# Reshaping a minibinder against a nucleotidyltransferase domain

Our target was a nucleotidyltransferase domain-containing protein from Thermodesulfobacteriaceae, possibly just one domain of it: MVEEKTKTYFYYRIWEALPGLVERLKDLYKDTLLAVFVFGSTARGDVSQSSDVDLLIILEHSPLRKRQRVYEFYEKLGFDLGEHFLSPIILTKEEIMKSLPFYAGILSEGKVLYEKDKFAKTLLNGIERLKEQGKIVEKELRGVRYFLVREEEEVEQKEAC

Our starting design was an 81-residue helical minibinder: QLDERLRRVFNRLRFLTDDDEYPKVSIFAKAAKRLIRKAIEEGEVKSLGELREVVEEIIRPYFPREFADEFVELFYRILRQ

Predicted starting complex, target first:
Amino acid sequence: MVEEKTKTYFYYRIWEALPGLVERLKDLYKDTLLAVFVFGSTARGDVSQSSDVDLLIILEHSPLRKRQRVYEFYEKLGFDLGEHFLSPIILTKEEIMKSLPFYAGILSEGKVLYEKDKFAKTLLNGIERLKEQGKIVEKELRGVRYFLVREEEEVEQKEAC
Amino acid sequence: QLDERLRRVFNRLRFLTDDDEYPKVSIFAKAAKRLIRKAIEEGEVKSLGELREVVEEIIRPYFPREFADEFVELFYRILRQ
């Protein structure tokens, strides 16, 4: 079985294709594009044949609802990068800053593919401050690391709605 | 196979979620899928009770308990097949 060797193959195939994808994103979003992160298995290096390519894309602003941004992404760029499904999360600056603790895990795990005016560094510095303040806590369950947000009241606020 | 079953569960979660919560559900789905797959592949989950505890810990920050119970039931149905 060559499955372990094919994991290395898929990883390098994806990473070889990412610069071209970034150029297409810059063409699509122009000056509104603030940052692009890859996260998930592509960032961790444990890519398999069935892995998605997980992207976090930050825009200065957008007139579209979040799902519509994903539909526009697929319409302009297609569903796949090579043989791997593209799975974008597309947020505005305001949206990610409002919920920064929630995104700490994928930002900390992720790799920066593009940033404008050091915006990705700004986000990562914000995450470090949240860790130092105890507002987010890194945990591990069964060998998988994740972050918990100390604001459990947000779950209760959703229940009150 | 297992990956496809999990994908269907999480696609349903994303479909049912309000637009404002959509990105959070996507992140939850990725984390939960990875945790469930790893636990099963490594044999660290030997009963549905253990799997339920893992799933409940992951979804508790994002959803009211009523929705958490529904999602856990869906996971158990799919994983038992």

Let's begin with the site, which the binder met mainly through helix 2. At the start of that helix, D19, D20, Y22 and P23 gathered around the target's basic stretch of R65, K66 and R67. In the middle, K24 and I27 lay against a hydrophobic patch formed by target I89, F102, Y103 and I106. Further along, K30 paired with target D54, and L35 reached a target hairpin at L141 and V144.

Every structure and binding effect here, however plausible, was computed rather than measured. A script chose the mutations and applied them to the current lead, and only a mutant that ranked better passed its mutations on.

## 1. K24->N

Binder K24, in helix 2, rested against target F102. With asparagine there, the mutant ranked worse than the starting design. Its pose was too uncertain to read, but asparagine probably lacked the hydrocarbon length that let lysine cover an aromatic ring.

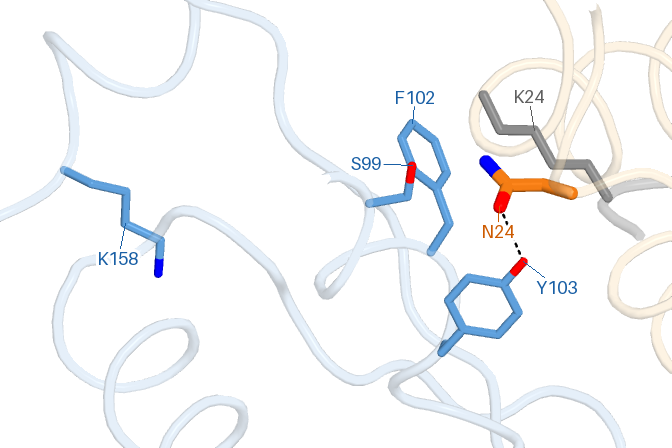
K24->N near target S99, F102 and Y103, with the old side chain gray, the new one orange and target residues blue. Dashes in these pictures mark polar contacts in a single prediction; the description keeps to bonds found in a majority of the models.

## 2. Y22->W

Nearby, binder Y22 leaned on target R67. Enlarging it to tryptophan lowered predicted affinity, and no reliable pose emerged. Both rings can stack on arginine, so the trouble may have been size or shape.

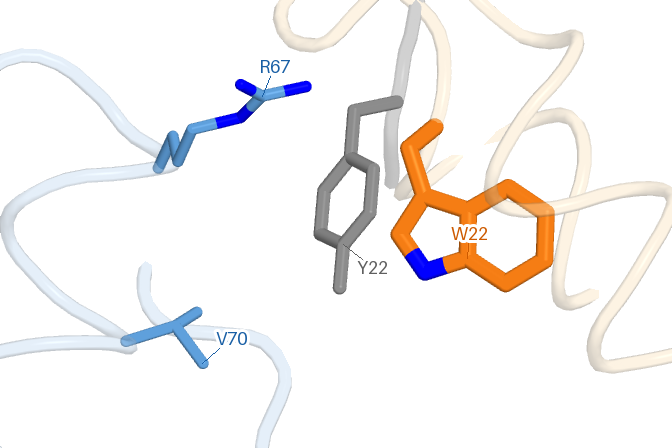
Y22->W beside target R67 and V70.

## 3. P61->I

Over in helix 3, binder P61 only grazed target L148. The isoleucine mutant ranked far better and became the current lead. I61 settled against target Y146, although binder P23 lost its contact with target Y103. The gain plausibly came from added hydrophobic packing, from relieving a helix of proline, or both.

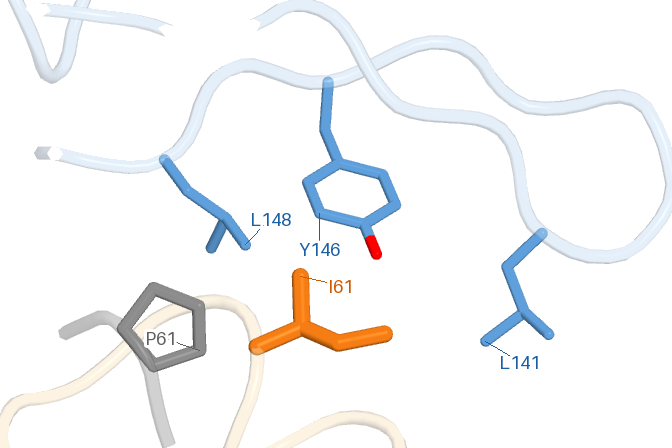
P61->I near target L141, Y146 and L148, with the old binder laid onto the new pose.

## 4. T17->D/I27->G/E57->W

Binder T17, in a loop, hydrogen-bonded through its backbone to target R67. I27 nestled among target I89, F102, Y103 and I106, while E57, in helix 3, touched target L141 and paired with R142. Together, these mutations were expected to hurt badly, and the binder could not be placed with confidence. Stripping the side chain from I27 was an obvious suspect, though it was never tested alone.

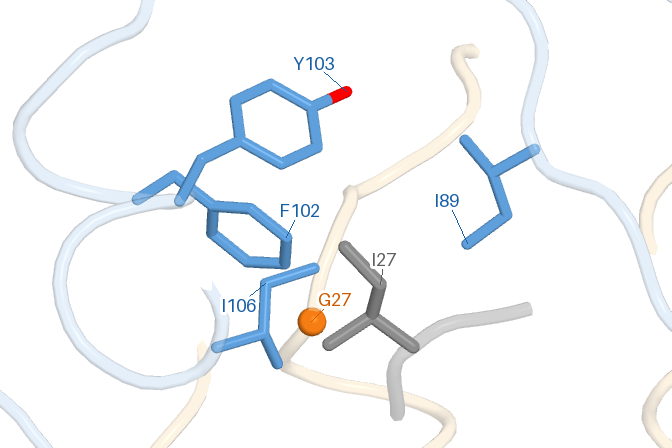
I27->G among target I89, F102, Y103 and I106, with the mutant laid onto the earlier design's pose.

## 5. K24->P

We came back to binder K24 and its contact with target F102, this time with proline. Predicted affinity was far lower, with no dependable pose. Like asparagine, proline gave up the long side chain, and it may also have distorted helix 2.

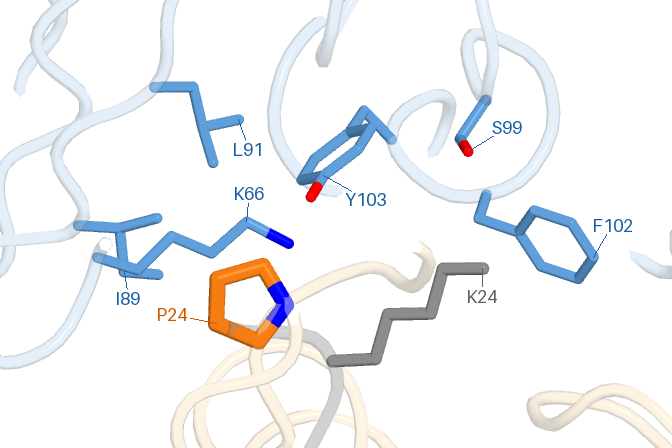
K24->P near target S99, F102 and Y103.

## 6. E57->F

Binder E57 lay against target L141 and formed a salt bridge with R142. Phenylalanine ranked worse. The ring kept the L141 contact but lost the bridge, suggesting that the charge mattered. Elsewhere, binder K30 left target F39 and gained a salt bridge with D52.

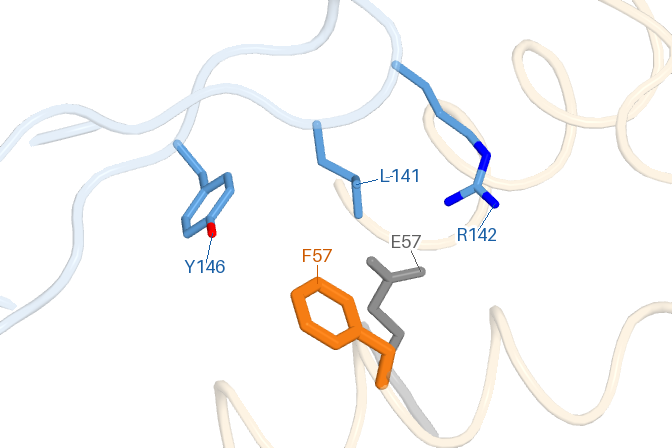
E57->F beside target L141, R142 and Y146.

## 7. K30->F

Binder K30 did three jobs: it touched target F39, paired with D54 and hydrogen-bonded to S87. Swapping it for phenylalanine was expected to hurt greatly. There was no trustworthy pose to inspect, but a rigid, uncharged ring could replace neither polar interaction and might have crowded the aspartate.

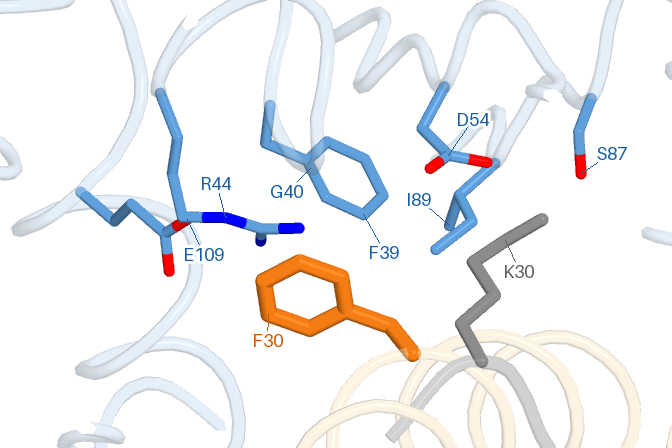
K30->F among target F39, D54, S87 and I89.

## 8. P23->L

Early in helix 2, binder P23 sat against target K66 and L91. The leucine mutant ranked far worse. L23 kept both contacts, but binder I27 lost touch with target I89. Perhaps the bulkier side chain nudged the helix off its seat, whereas compact proline let it lie close.

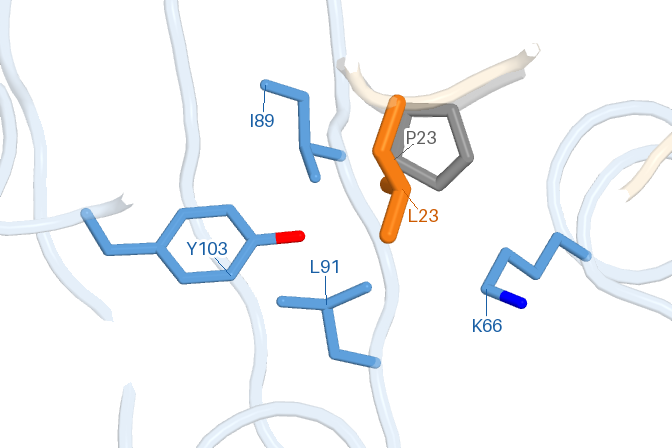
P23->L near target K66, I89, L91 and Y103.

## 9. K24->N/I61->Y/R65->E

Here binder K24 had been touching target F102, and I61 target Y146. The binder's own R65, in helix 4, had no lasting partner on the target. Predicted affinity came out far lower, and the pose was uncertain. K24->N had already ranked worse alone, but the effects of the other two mutations could not be separated.

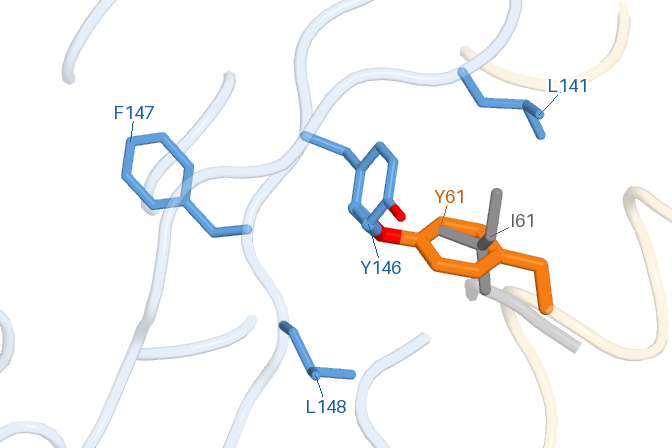
I61->Y beside target L141, Y146, F147 and L148.

## 10. E44->F

From a binder loop, E44 formed another salt bridge with target R142. Phenylalanine here was expected to hurt. F44 merely brushed the arginine, binder A39 and E57 lost their contacts with it, and binder K30 came away from target F39. As at position 57, an acid seemed to suit R142 better than a ring.

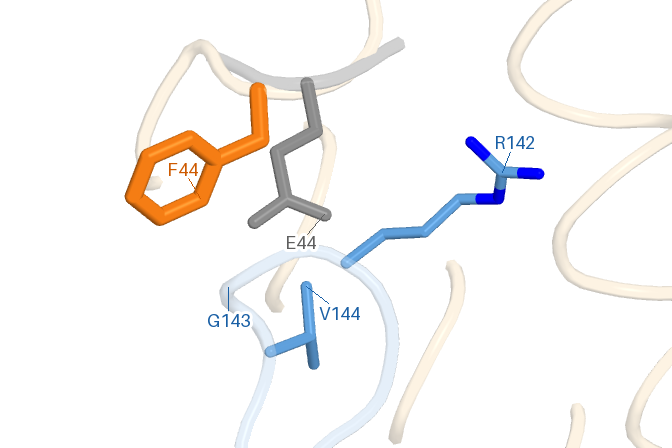
E44->F near target R142, G143 and V144, with the old binder laid onto the new pose.

## 11. K30->S/E57->R/I61->A

Binder K30 had engaged target F39, D54 and S87, E57 had engaged L141 and R142, and I61 had rested on Y146. The combination ranked worse. S30 kept only F39, R57 found no steady partner, and A61 just skimmed target L148 and E152. Two salt bridges and a hydrophobic contact vanished together, so any of them could have contributed.

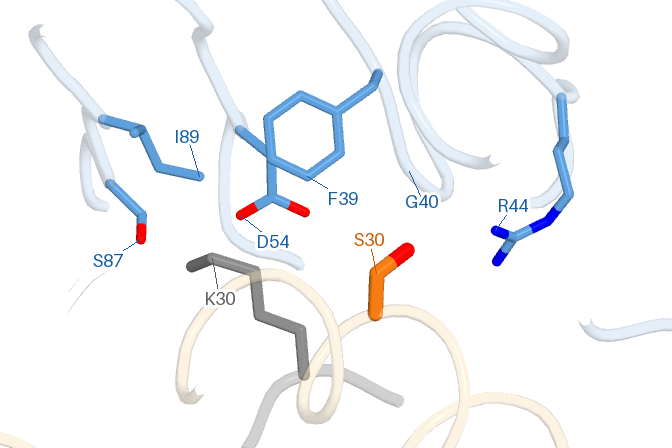
K30->S among target F39, D54, S87 and I89.

## 12. D20->Y

Near the start of helix 2, binder D20 formed a salt bridge with target K66. With tyrosine, predicted affinity was much lower, and the model offered no convincing placement. Losing a negative charge beside such a basic stretch was the likely cost.

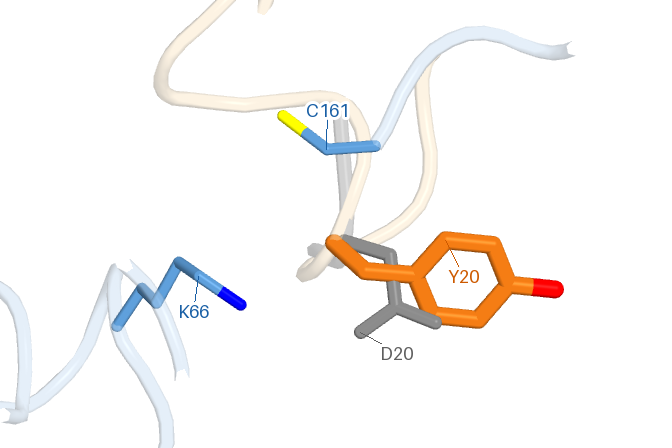
D20->Y near target K66 and C161.

## 13. R34->E

Binder R34, in helix 2, touched target V144 and R44, putting two positive charges close together. Reversing its charge ranked worse. E34 did form a salt bridge with R44, but it also approached the negative target D46 and lost the arginine's packing. It may simply have traded one repulsion for another while covering less surface.

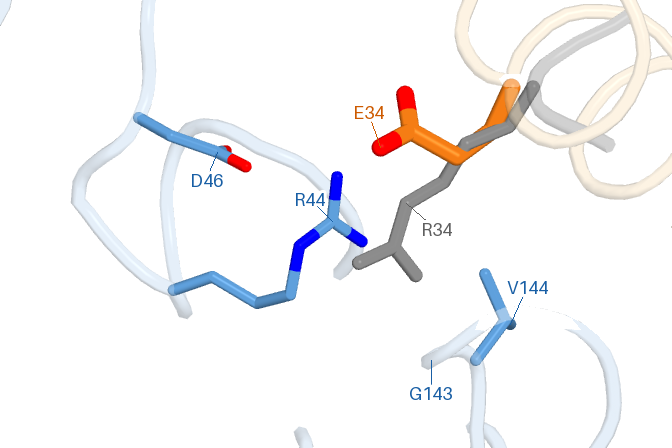
R34->E beside target R44, D46 and V144.

## 14. D19->I

Binder D19 tucked against target R65 and K66, hydrogen-bonded to the backbone of K66 and R67, and paired with the charge of R67. Isoleucine was expected to hurt severely. The pose was unresolved, but a hydrocarbon side chain could offer neither those hydrogen bonds nor that charge, which probably explained the loss.

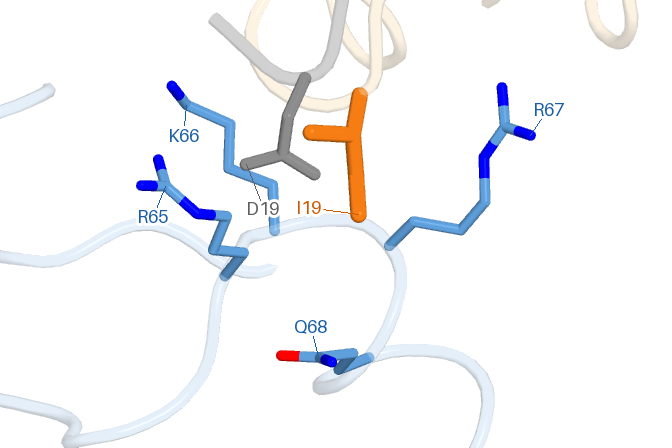
D19->I against target R65, K66, R67 and Q68.

## 15. Y22->F/L35->V/F71->L

Binder Y22 leaned on target R67, L35 touched target L141 and V144, and F71, in helix 4, made no persistent target contact. Predicted affinity was far higher, and all three mutations joined P61->I in the current lead.

F22 still met R67, V35 now touched R142 and V144, and L71 stayed out of steady contact. Binder K24 also gained target Y103, and binder F63 gained target F102. Three slightly smaller side chains may have let the binder settle onto that aromatic patch, but we could not credit any one of them.

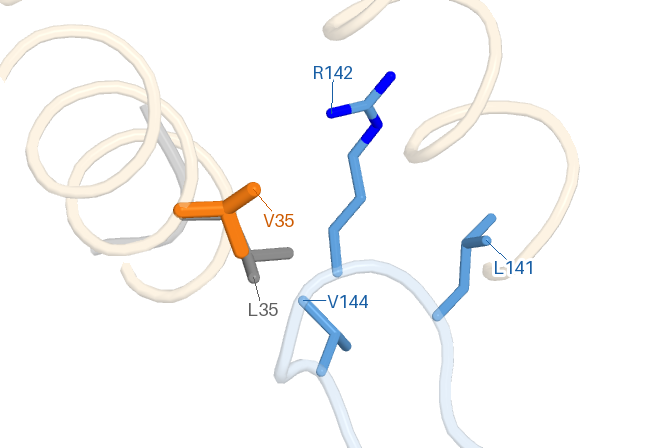
L35->V beside target L141, R142 and V144.

## 16. T17->D

Binder T17 still held target R67 through a backbone hydrogen bond. Aspartate, now tried alone, ranked far worse and gave no credible pose. The contacts did not explain this, since the bond did not use the side chain. Threonine may have helped shape the loop.

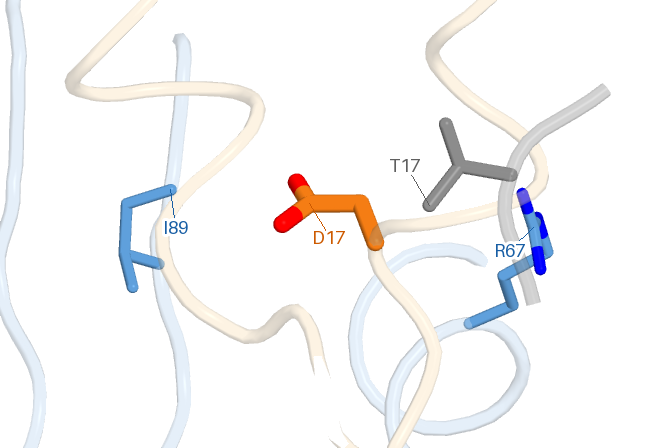
T17->D near target R67 and I89, with the mutant laid onto the earlier design's pose.

## 17. P23->I/K30->R/V54->D

Binder P23 touched target K66 and L91, K30 engaged target F39, D54 and S87, and V54, in helix 3, rested on target R142. This trio was expected to hurt substantially.

Yet I23 added target Y103, R30 added I89 and a bond to the backbone of S87, and the binder's new D54 added L141 and a salt bridge with R142. Elsewhere, binder R34 and I58 gained contacts, while K24 lost target S99 and Y103, and I61 lost L141. Those losses may have mattered, and replacing P23 had fared badly before, but the cause was not isolated.

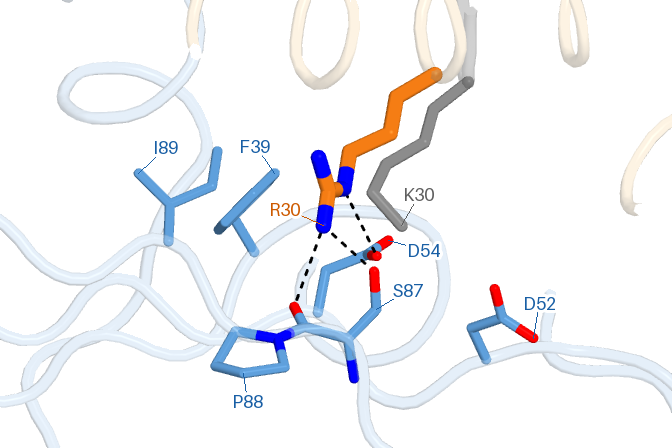
K30->R among target F39, D54, S87 and I89.

## What the predictions favored

The best design was mutant 15, which carried Y22->F/L35->V/P61->I/F71->L and ranked far better than the start, with a confidently predicted interface: QLDERLRRVFNRLRFLTDDDEFPKVSIFAKAAKRVIRKAIEEGEVKSLGELREVVEEIIRIYFPREFADELVELFYRILRQ

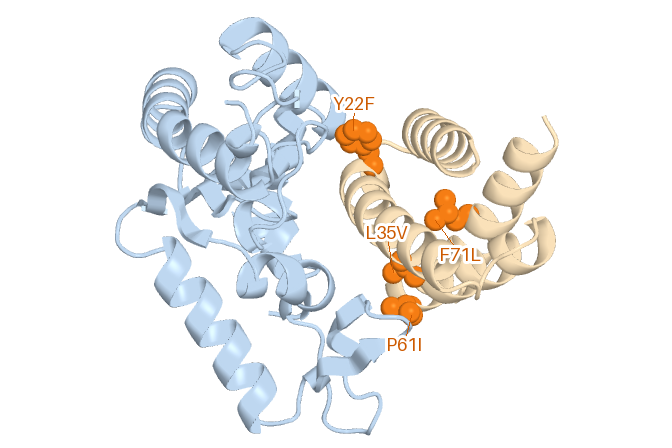
The whole final complex, with the target pale blue, the binder pale orange and side chains that differ from the start as orange spheres.

So what did this target want? At its basic stretch, the predictions favored aspartates at binder positions 19 and 20, threonine at 17, a single aromatic ring at 22 and proline at 23. Over its hydrophobic patch, they favored the long lysine at 24 and apparently isoleucine at 27, with binder Y62 and F63 also meeting target F102. They preferred lysine at 30 facing target D54, and arginine over glutamate at 34, despite the like charge nearby.

At the target's hairpin, the predictions favored acids at binder positions 44 and 57 to pair with R142, and isoleucine at 61 against L141 and Y146, the only gain traced to a single mutation. Binder F22, V35 and L71 were supported only as a group.

The changes to avoid, by these predictions, were trading salt bridges for bulky uncharged side chains, enlarging positions 22 or 23, and putting asparagine or proline at 24. A new contact at the mutated position was no guarantee of a better rank, particularly when established contacts slipped elsewhere.